A site that mixes exposed hydrophobic side chains with charged groups and open backbone poses a double problem: a binder must cover the nonpolar surface while satisfying the polar groups it shields from water. Here that site is formed by strands and loops of an L,D-TPase catalytic domain-containing protein from Alphaproteobacteria, and the binder is a 122-residue nanobody.

Target sequence: MGRTFPCSIGRGGIVPARAKREGDGATPDGTHRIVGMLYHPARLTPPADWALPTAPSGGWSDDSADPDYNLMVRLPHGHSHERLQRPDPLYDLILITDWNWPQAEPGRGSAIFLHTWRRPRFPTAGCVAFARADLLWIARRIKHRTRLIIRR

Starting nanobody: QWQLVESGGGLVQAGGSLRLSCTASGFNVGYLVNGWYRQTAGNEREWVAAIYNSGSTKYADSVKGRFTISRDNAKNTVYLQMNSLKPEDTAVYYCAARSVFYRVIEGGFDYWGQGTPVTVSS

A model of the two together, with the target as the first chain:
Amino acid sequence: MGRTFPCSIGRGGIVPARAKREGDGATPDGTHRIVGMLYHPARLTPPADWALPTAPSGGWSDDSADPDYNLMVRLPHGHSHERLQRPDPLYDLILITDWNWPQAEPGRGSAIFLHTWRRPRFPTAGCVAFARADLLWIARRIKHRTRLIIRR
Amino acid sequence: QWQLVESGGGLVQAGGSLRLSCTASGFNVGYLVNGWYRQTAGNEREWVAAIYNSGSTKYADSVKGRFTISRDNAKNTVYLQMNSLKPEDTAVYYCAARSVFYRVIEGGFDYWGQGTPVTVSS
């Protein structure tokens, strides 16, 4: 029983999971699990009881040399990272996949999220992006560890 | 919006017991690492106890054997059972939570309650 939603994927397309590397702009194929839900507490009410608010000091490391690679970090941080609270709405709602998590292999990719899109169908750097209303609909209905299947 | 609210503090005689509660709203404690900290006037906050999303617990040496941290996911509440209380346990006690997405190291708690005072008289 599904609904169909438009989405964007990485500008590098969908690649075999074993071929995915940090910085390749690609979305890894296969079966993943949704292991977290984050929301901007100034911009959304929580979509589900397992959602966690983002903090202004919240980041996510994308630096393969970082001991915290592909994990949440507290800003300021000495390695390359993304900020989880952004001026734009892209990270107002984030679903975290288990890609290369929690024990990240250096270089295999980081921060593979479901998030809202910058523009309809605009490609990502590897994440899967949706319209805000669509991602909210999904977030309200999925459970912790729901399967995400990405097929070429 | 999210919130952590402590309760159960108060005045107790040495040797007595208190149970602190920390009730969350806006998020589910079962998906977090939860902790208790305490602070005396003029000092930095001191870690007391933690309970991990796995259910594993850890305690500061000063409270081992006397304090027990627990969690009731149905009530979205974390507890600190404090037995055999001593005057040096006098402090404001803070509930804290952090994401499981941080590595397991000291610090990194981003979600704090307002604190509940505990006074242990001799």
């Amino acid at each position: 029983m599904g609904r169909t939603f438009p989405c964007s994927i990485g500008r590098g397309g969908i690649v075999p999971a074993r071929a995915k590397r940090e910085g390749d702009g690609a979305t890894p194929d296969g079966t993943h699990r949704i292991v977290g839900m984050l929301y901007h507490p100034a911009r959304l009410t929580p979509p589900a009881d397992w959602a966690l608010p983002t903090a202004p000091s919240g980041g996510w490391s994308d630096d393969s040399a970082d001991p915290d690679y592909n994990l949440m970090v507290r800003l300021p941080h000495g390695h390359s990272h993304e900020r989880l609270q952004r001026p734009d709405p892209l990270y107002d709602l984030i679903l975290i996949t288990d890609w290369n998590w929690p024990q990240a292999e250096p270089g295999r990719g980081s921060a593979i999220f479901l998030h809202t899109w910058r523009r309809p169908r605009f490609p990502t750097a590897g994440c899967v992006a949706f319209a805000r209303a669509d991602l909210l609909w999904i977030a309200r209905r999925i459970k912790h560890r729901t399967r995400l299947i990405i097929r070429r | 919006q999210w919130q952590l609210v402590e309760s159960g503090g108060g005045l107790v005689q040495a040797g007595g017991s208190l149970r602190l509660s920390c009730t969350a709203s806006g998020f589910n404690v079962g998906y977090l690492v939860n902790g208790w900290y305490r602070q005396t006037a003029g000092n930095e906050r001191e870690w007391v106890a933690a309970i991990y999303n796995s259910g594993s617990t850890k305690y500061a040496d000063s409270v081992k054997g006397r304090f027990t941290i627990s969690r009731d996911n149905a009530k979205n509440t974390v507890y600190l059972q404090m037995n055999s209380l001593k005057p040096e346990d006098t402090a404001v006690y803070y509930c804290a939570a952090r994401s499981v997405f941080y590595r397991v190291i000291e610090g990194g708690f981003d979600y704090w309650g307002q604190g509940t005072p505990v006074t242990v008289s001799s």

Every structure and binding outcome here comes from computation rather than experiment. Numbering is sequential along each chain, not by an antibody scheme. All substitutions are in the binder, and each step modifies the parent, the best design so far.

Initially, binder CDR1 lies against target Asp49 to Pro53. In CDR3, Phe101 sits among target Val35, Gly36, Trp60, Met72, Ile96 and Trp101, while Arg103 pairs with target Asp68.

## Step 1: positions 26, 28 and 102

The substitutions are glycine 26 to leucine, asparagine 28 to tyrosine and tyrosine 102 to isoleucine. Gly26 grazes the target, Asn28 shares a backbone hydrogen bond with target Asp49, and Tyr102 rests on target Met72 and Val73. Predicted binding is reduced. The variant has no reliable pose, so the cause is unresolved.

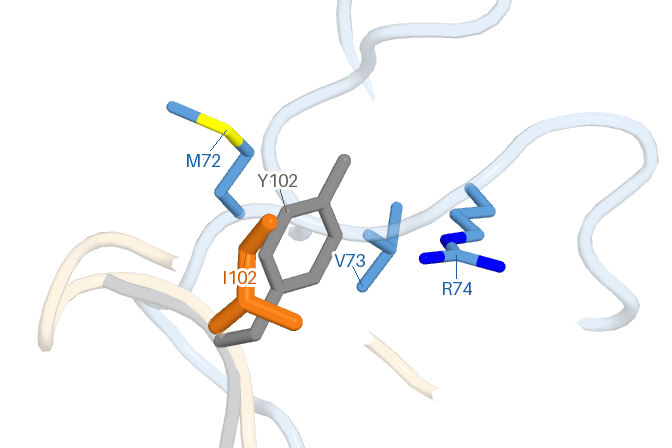
Tyrosine 102 to isoleucine, with the old side chain gray, the new one orange, and target Met72, Val73 and Arg74 blue. These views use one predicted model apiece and draw its polar contacts as dashes; a bond that most other predictions lack is treated as absent in the text.

## Step 2: positions 31, 102 and 111

This step changes tyrosine 31 to histidine, tyrosine 102 to arginine and tyrosine 111 to asparagine. These tyrosines cover, respectively, target Trp50 and His144, Met72 and Val73, and Pro53, whose backbone also hydrogen-bonds to binder Tyr111. The set is predicted to be deleterious. No dependable complex emerges, perhaps because so much aromatic surface is removed.

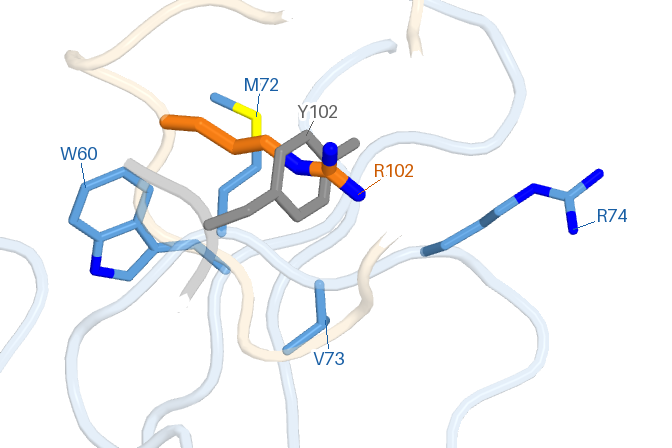
Tyrosine 102 to arginine, overlaid on the parent's pose, near target Trp60, Met72, Val73 and Arg74.

## Step 3: positions 31, 102 and 110

Tyrosine 31 to arginine and tyrosine 102 to aspartate replace two of the same rings, while aspartate 110 to isoleucine alters a marginal contact with target Arg74. Predicted binding is reduced, and the pose is uncertain. Charged groups may be poor replacements for packed rings.

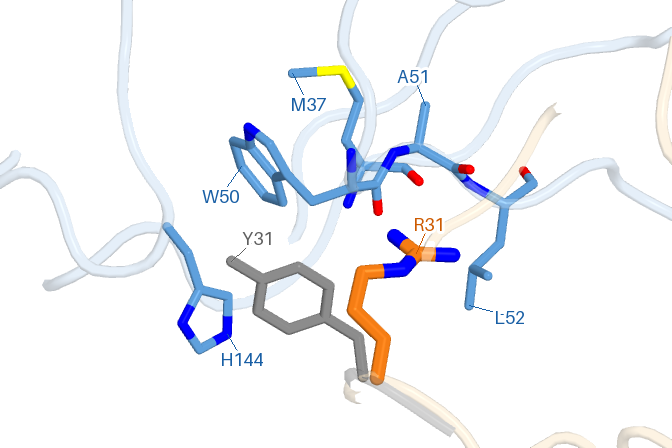
Tyrosine 31 to arginine, overlaid on the parent's pose, near target Trp50, Leu52 and His144.

## Step 4: position 28

Asparagine 28 to threonine changes the CDR1 residue whose backbone bonds to target Asp49. The substitution is predicted to be neutral and is not kept. Thr28 only brushes target Asp49 and Trp50, suggesting that asparagine is dispensable here.

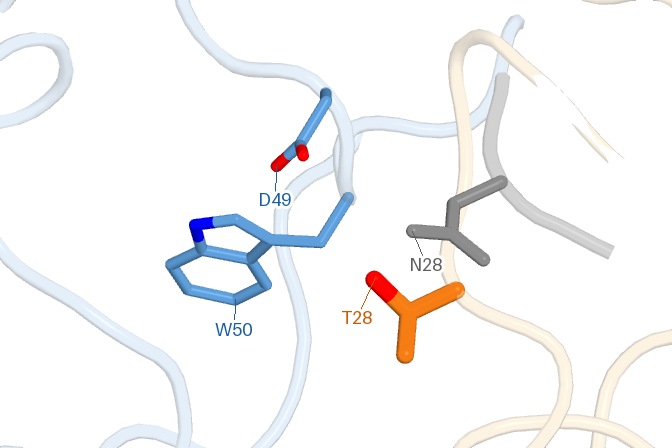
Asparagine 28 to threonine beside target Asp49 and Trp50.

## Step 5: positions 31, 99 and 102

Tyrosine 31 to alanine accompanies serine 99 to tyrosine and tyrosine 102 to methionine. Tyr31 lies on target Trp50 and His144, and the other two meet target Met72. Predicted binding is reduced. Lost ring packing or crowding at position 99 could contribute, but no trustworthy pose distinguishes them.

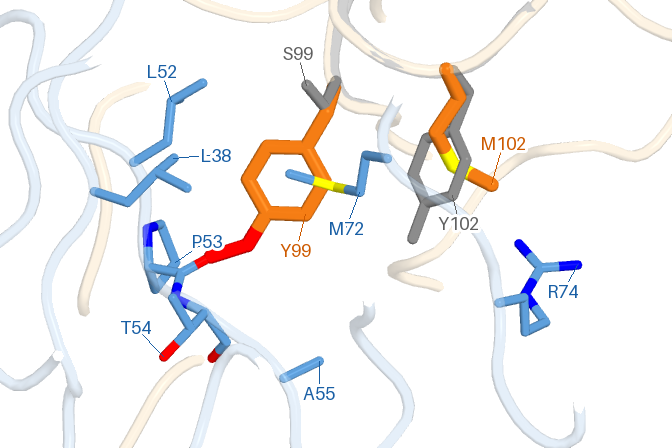
Serine 99 to tyrosine and tyrosine 102 to methionine near target Leu52, Pro53, Met72 and Arg74.

## Step 6: positions 28, 102 and 110

Asparagine 28 to histidine, tyrosine 102 to aspartate and aspartate 110 to glutamate alter residues facing target Asp49, Met72 and Arg74, respectively. Together they are predicted to be deleterious. The binder cannot be placed reliably, and a carboxylate at the nonpolar contact of position 102 is one possible cause.

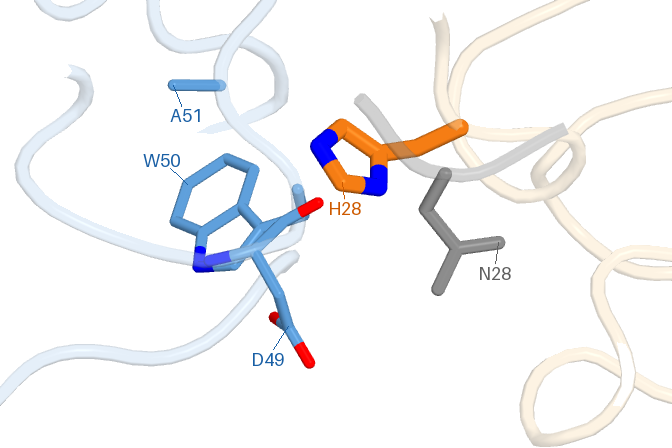
Asparagine 28 to histidine beside target Asp49, Trp50 and Ala51.

## Step 7: position 102

Tyrosine 102 to asparagine alone replaces the CDR3 ring on target Met72 and Val73. Predicted binding is reduced, with no well-defined pose. A small amide probably cannot cover this strand as the ring does, and losing the ring may contribute to each earlier reduction.

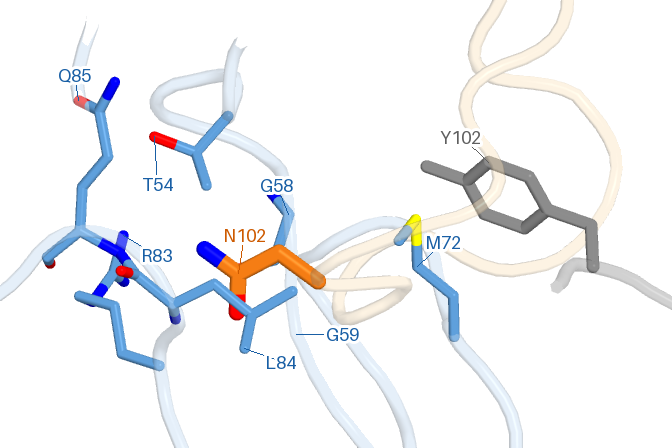
Tyrosine 102 to asparagine, overlaid on the parent's pose, near target Thr54, Gly58, Met72 and Leu84.

## Step 8: position 108

Glycine 108 to asparagine adds a side chain at a CDR3 position lacking persistent target contact. Predicted binding is improved, and the variant becomes the parent. Asn108 only grazes target Arg74, but binder Tyr102, Asp110 and the Phe109 backbone now engage that arginine. Replacing a flexible glycine may steady the loop.

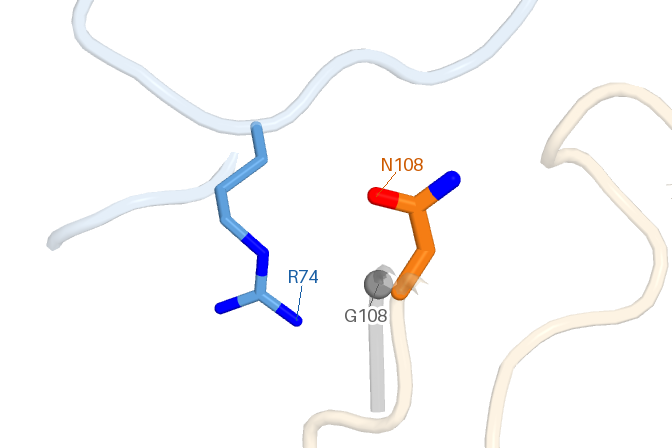
Glycine 108 to asparagine beside target Arg74.

## Step 9: positions 28 and 109

Asparagine 28 to threonine is paired with phenylalanine 109 to tyrosine. Asn28 touches and hydrogen-bonds to target Asp49, and the Phe109 backbone bonds to target Arg74. Predicted binding is unchanged, so the parent stays. Thr28 bonds to the backbone of target Asp49 and Tyr109 retains the arginine contact, which may explain the tolerance.

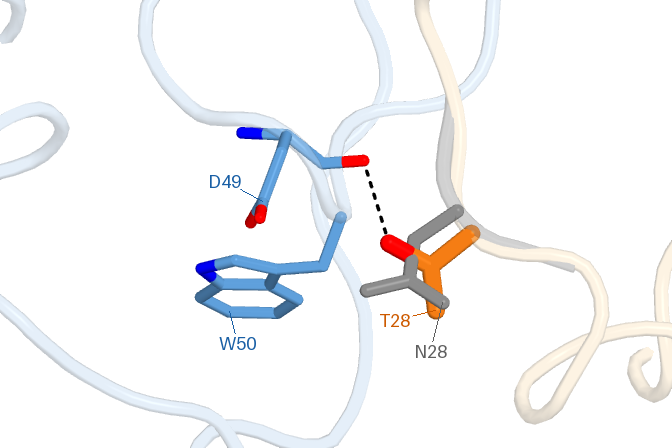
Asparagine 28 to threonine with target Asp49 and Trp50.

## Step 10: positions 28, 102 and 109

Asparagine 28 to histidine, tyrosine 102 to threonine and phenylalanine 109 to aspartate affect contacts with target Asp49 and the strand from Met72 to Arg74. Predicted binding is greatly reduced. No credible pose remains, plausibly because CDR3 loses two aromatic side chains.

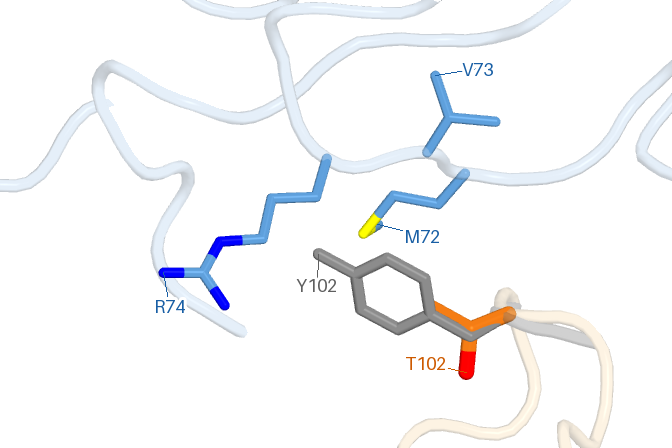
Tyrosine 102 to threonine near target Met72, Val73 and Arg74.

## Step 11: positions 29 and 110

This step combines valine 29 to leucine with aspartate 110 to glutamate. Val29 has no lasting target contact, whereas Asp110 forms a salt bridge with target Arg74. The pair is predicted to be beneficial and is carried forward. Leu29 stays off the target and Glu110 only skims the arginine, so the contacts do not explain the gain.

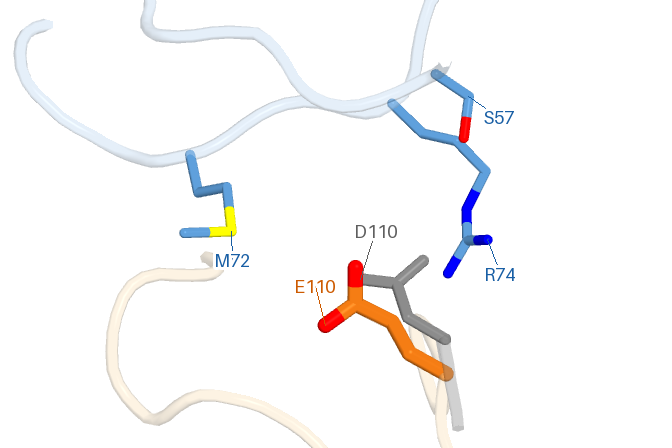
Aspartate 110 to glutamate near target Ser57, Met72 and Arg74.

## Step 12: positions 28, 109 and 110

The substitutions are asparagine 28 to aspartate, phenylalanine 109 to asparagine and glutamate 110 to aspartate. Asn28 bonds to target Asp49, and the others lightly touch target Arg74. The combination is predicted to be strongly deleterious. Its pose is unreliable, but repulsion from target Asp49 and loss of the binder's Phe109 ring are plausible causes.

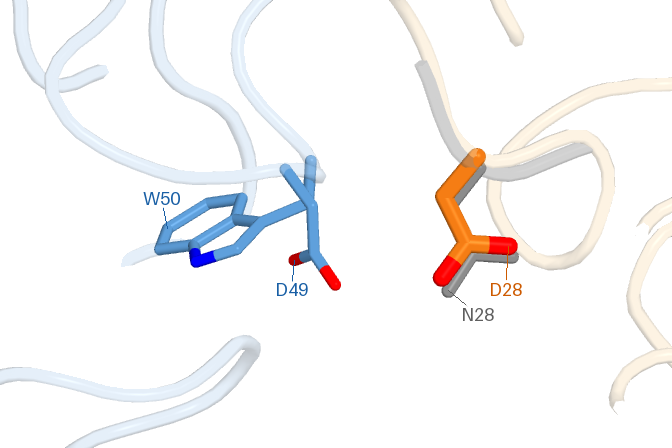
Asparagine 28 to aspartate beside target Asp49 and Trp50.

## Step 13: position 31

Tyrosine 31 to asparagine replaces the CDR1 ring lying on target Trp50 and His144. Predicted binding is sharply reduced. Asn31 scarcely reaches either residue, and binder Asn28 loses its packing against target Asp49. The ring probably both covers this patch and positions the surrounding loop.

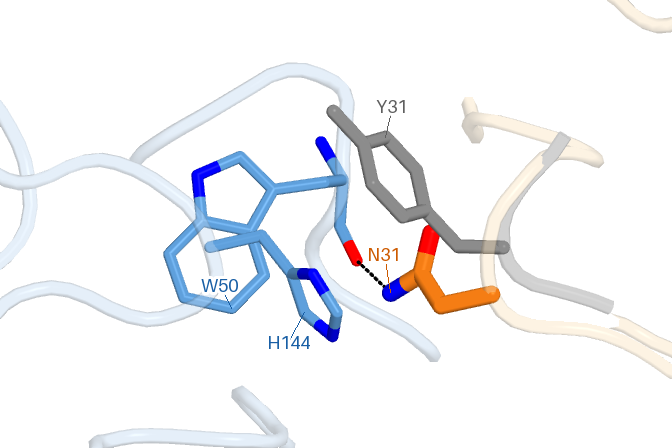
Tyrosine 31 to asparagine beside target Trp50 and His144.

## Step 14: positions 28, 30 and 109

Asparagine 28 to isoleucine joins glycine 30 to lysine and phenylalanine 109 to tyrosine. Asn28 bonds to target Asp49, Gly30 has no stable target partner, and Phe109 grazes target Arg74. Predicted binding is improved, and all three are kept. Ile28 lies against target Asp49 and Trp50, binder Val100 meets target Trp101, and Lys30 and Tyr109 add no contacts. Extra nonpolar packing may be responsible, although no substitution is isolated.

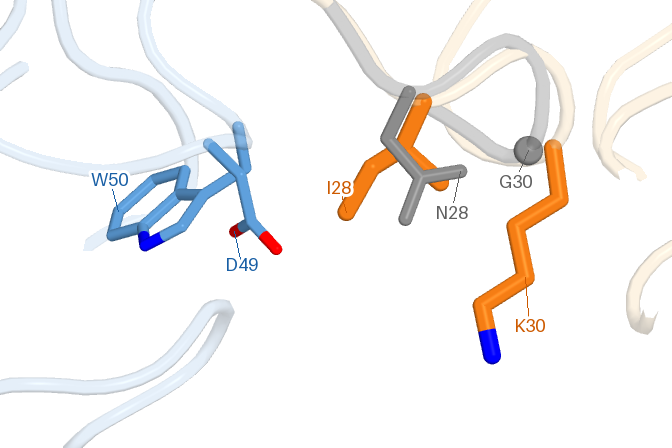
Asparagine 28 to isoleucine and glycine 30 to lysine near target Asp49 and Trp50.

## Step 15: position 28

Isoleucine 28 to valine shortens the side chain against target Asp49 and Trp50. The change is predicted to be neutral, and Ile28 stays. Valine reaches the same residues, so the extra carbon seems to add little.

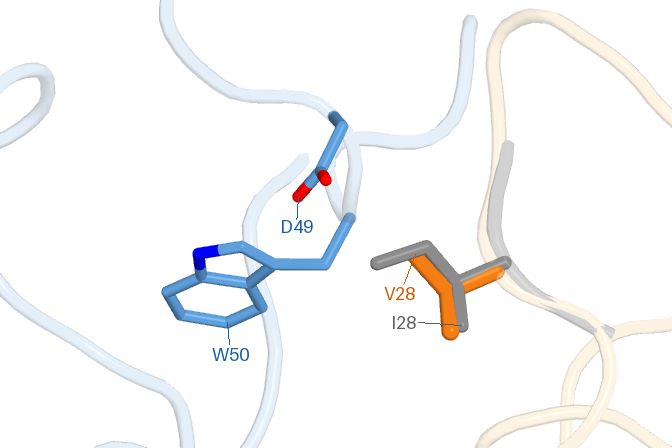
Isoleucine 28 to valine beside target Asp49 and Trp50.

## Step 16: positions 30, 109 and 110

Lysine 30 to glycine, tyrosine 109 to phenylalanine and glutamate 110 to aspartate restore starting residues. Lys30 makes no consistent target contact, and the others brush target Arg74. The set is predicted to be beneficial and gives the new parent. Binder Asp110 and Glu106 form salt bridges with target Arg74, binder Tyr102 leans on it, and binder Phe27 meets target Pro53. A better fit around the arginine is a likely reason.

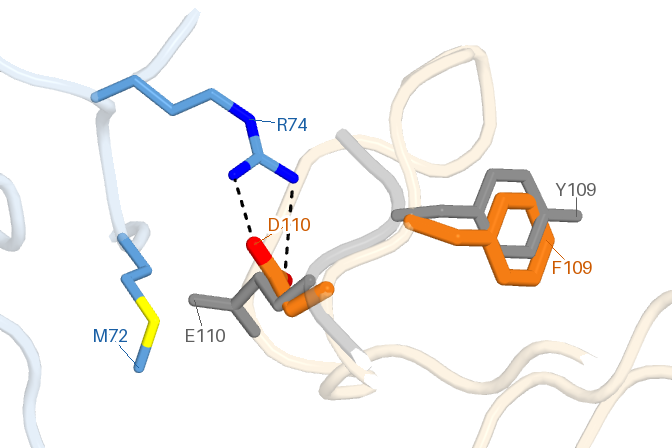
Glutamate 110 to aspartate and tyrosine 109 to phenylalanine near target Met72 and Arg74.

## Step 17: position 109

Phenylalanine 109 to tyrosine adds a hydroxyl to a residue in slight contact with target Arg74. Predicted binding is greatly reduced. That contact persists, but binder Tyr102 and Glu106 lose their hold on the arginine and Phe27 leaves target Pro53, although binder Tyr111 gains contacts with target Leu52 and Pro53. The hydroxyl may shift CDR3. Its tolerance in steps 9 and 14 suggests that the cost depends on the surrounding sequence.

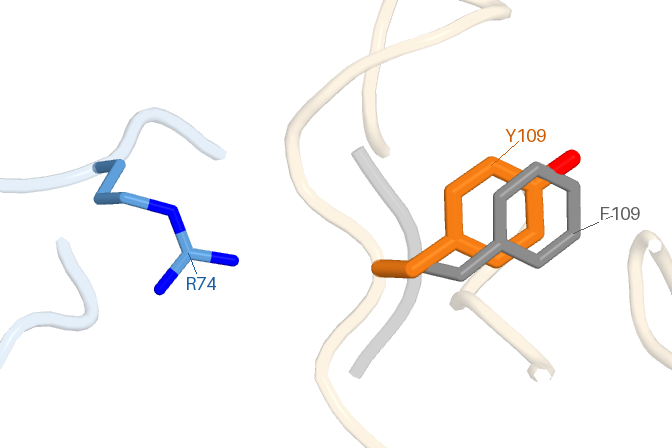
Phenylalanine 109 to tyrosine beside target Arg74.

## The resulting design

The best design is that of step 16, with predicted binding greatly improved over the start. It retains asparagine 28 to isoleucine, valine 29 to leucine and glycine 108 to asparagine.

Final nanobody: QWQLVESGGGLVQAGGSLRLSCTASGFILGYLVNGWYRQTAGNEREWVAAIYNSGSTKYADSVKGRFTISRDNAKNTVYLQMNSLKPEDTAVYYCAARSVFYRVIEGNFDYWGQGTPVTVSS

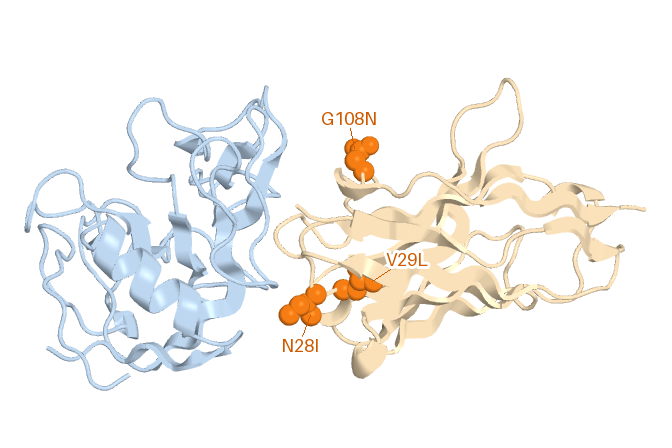
The final complex, with the target pale blue, the binder pale orange and side chains that differ from the start as orange spheres.

The predictions favor aromatic rings at binder position 31, against target Trp50 and His144, and at 102, against target Met72 to Arg74. Binder Phe101 in the hydrophobic cluster and Arg103 opposite target Asp68 appear central, though neither is varied. Isoleucine or valine suits position 28. Around target Arg74, the favored binder has Asn108 and Phe109, with Glu106 and Asp110 supplying complementary charge. The predictions argue against small polar residues at 31 or 102, against tyrosine at 109 in the final sequence and, less certainly, against an acidic residue at 28 facing target Asp49.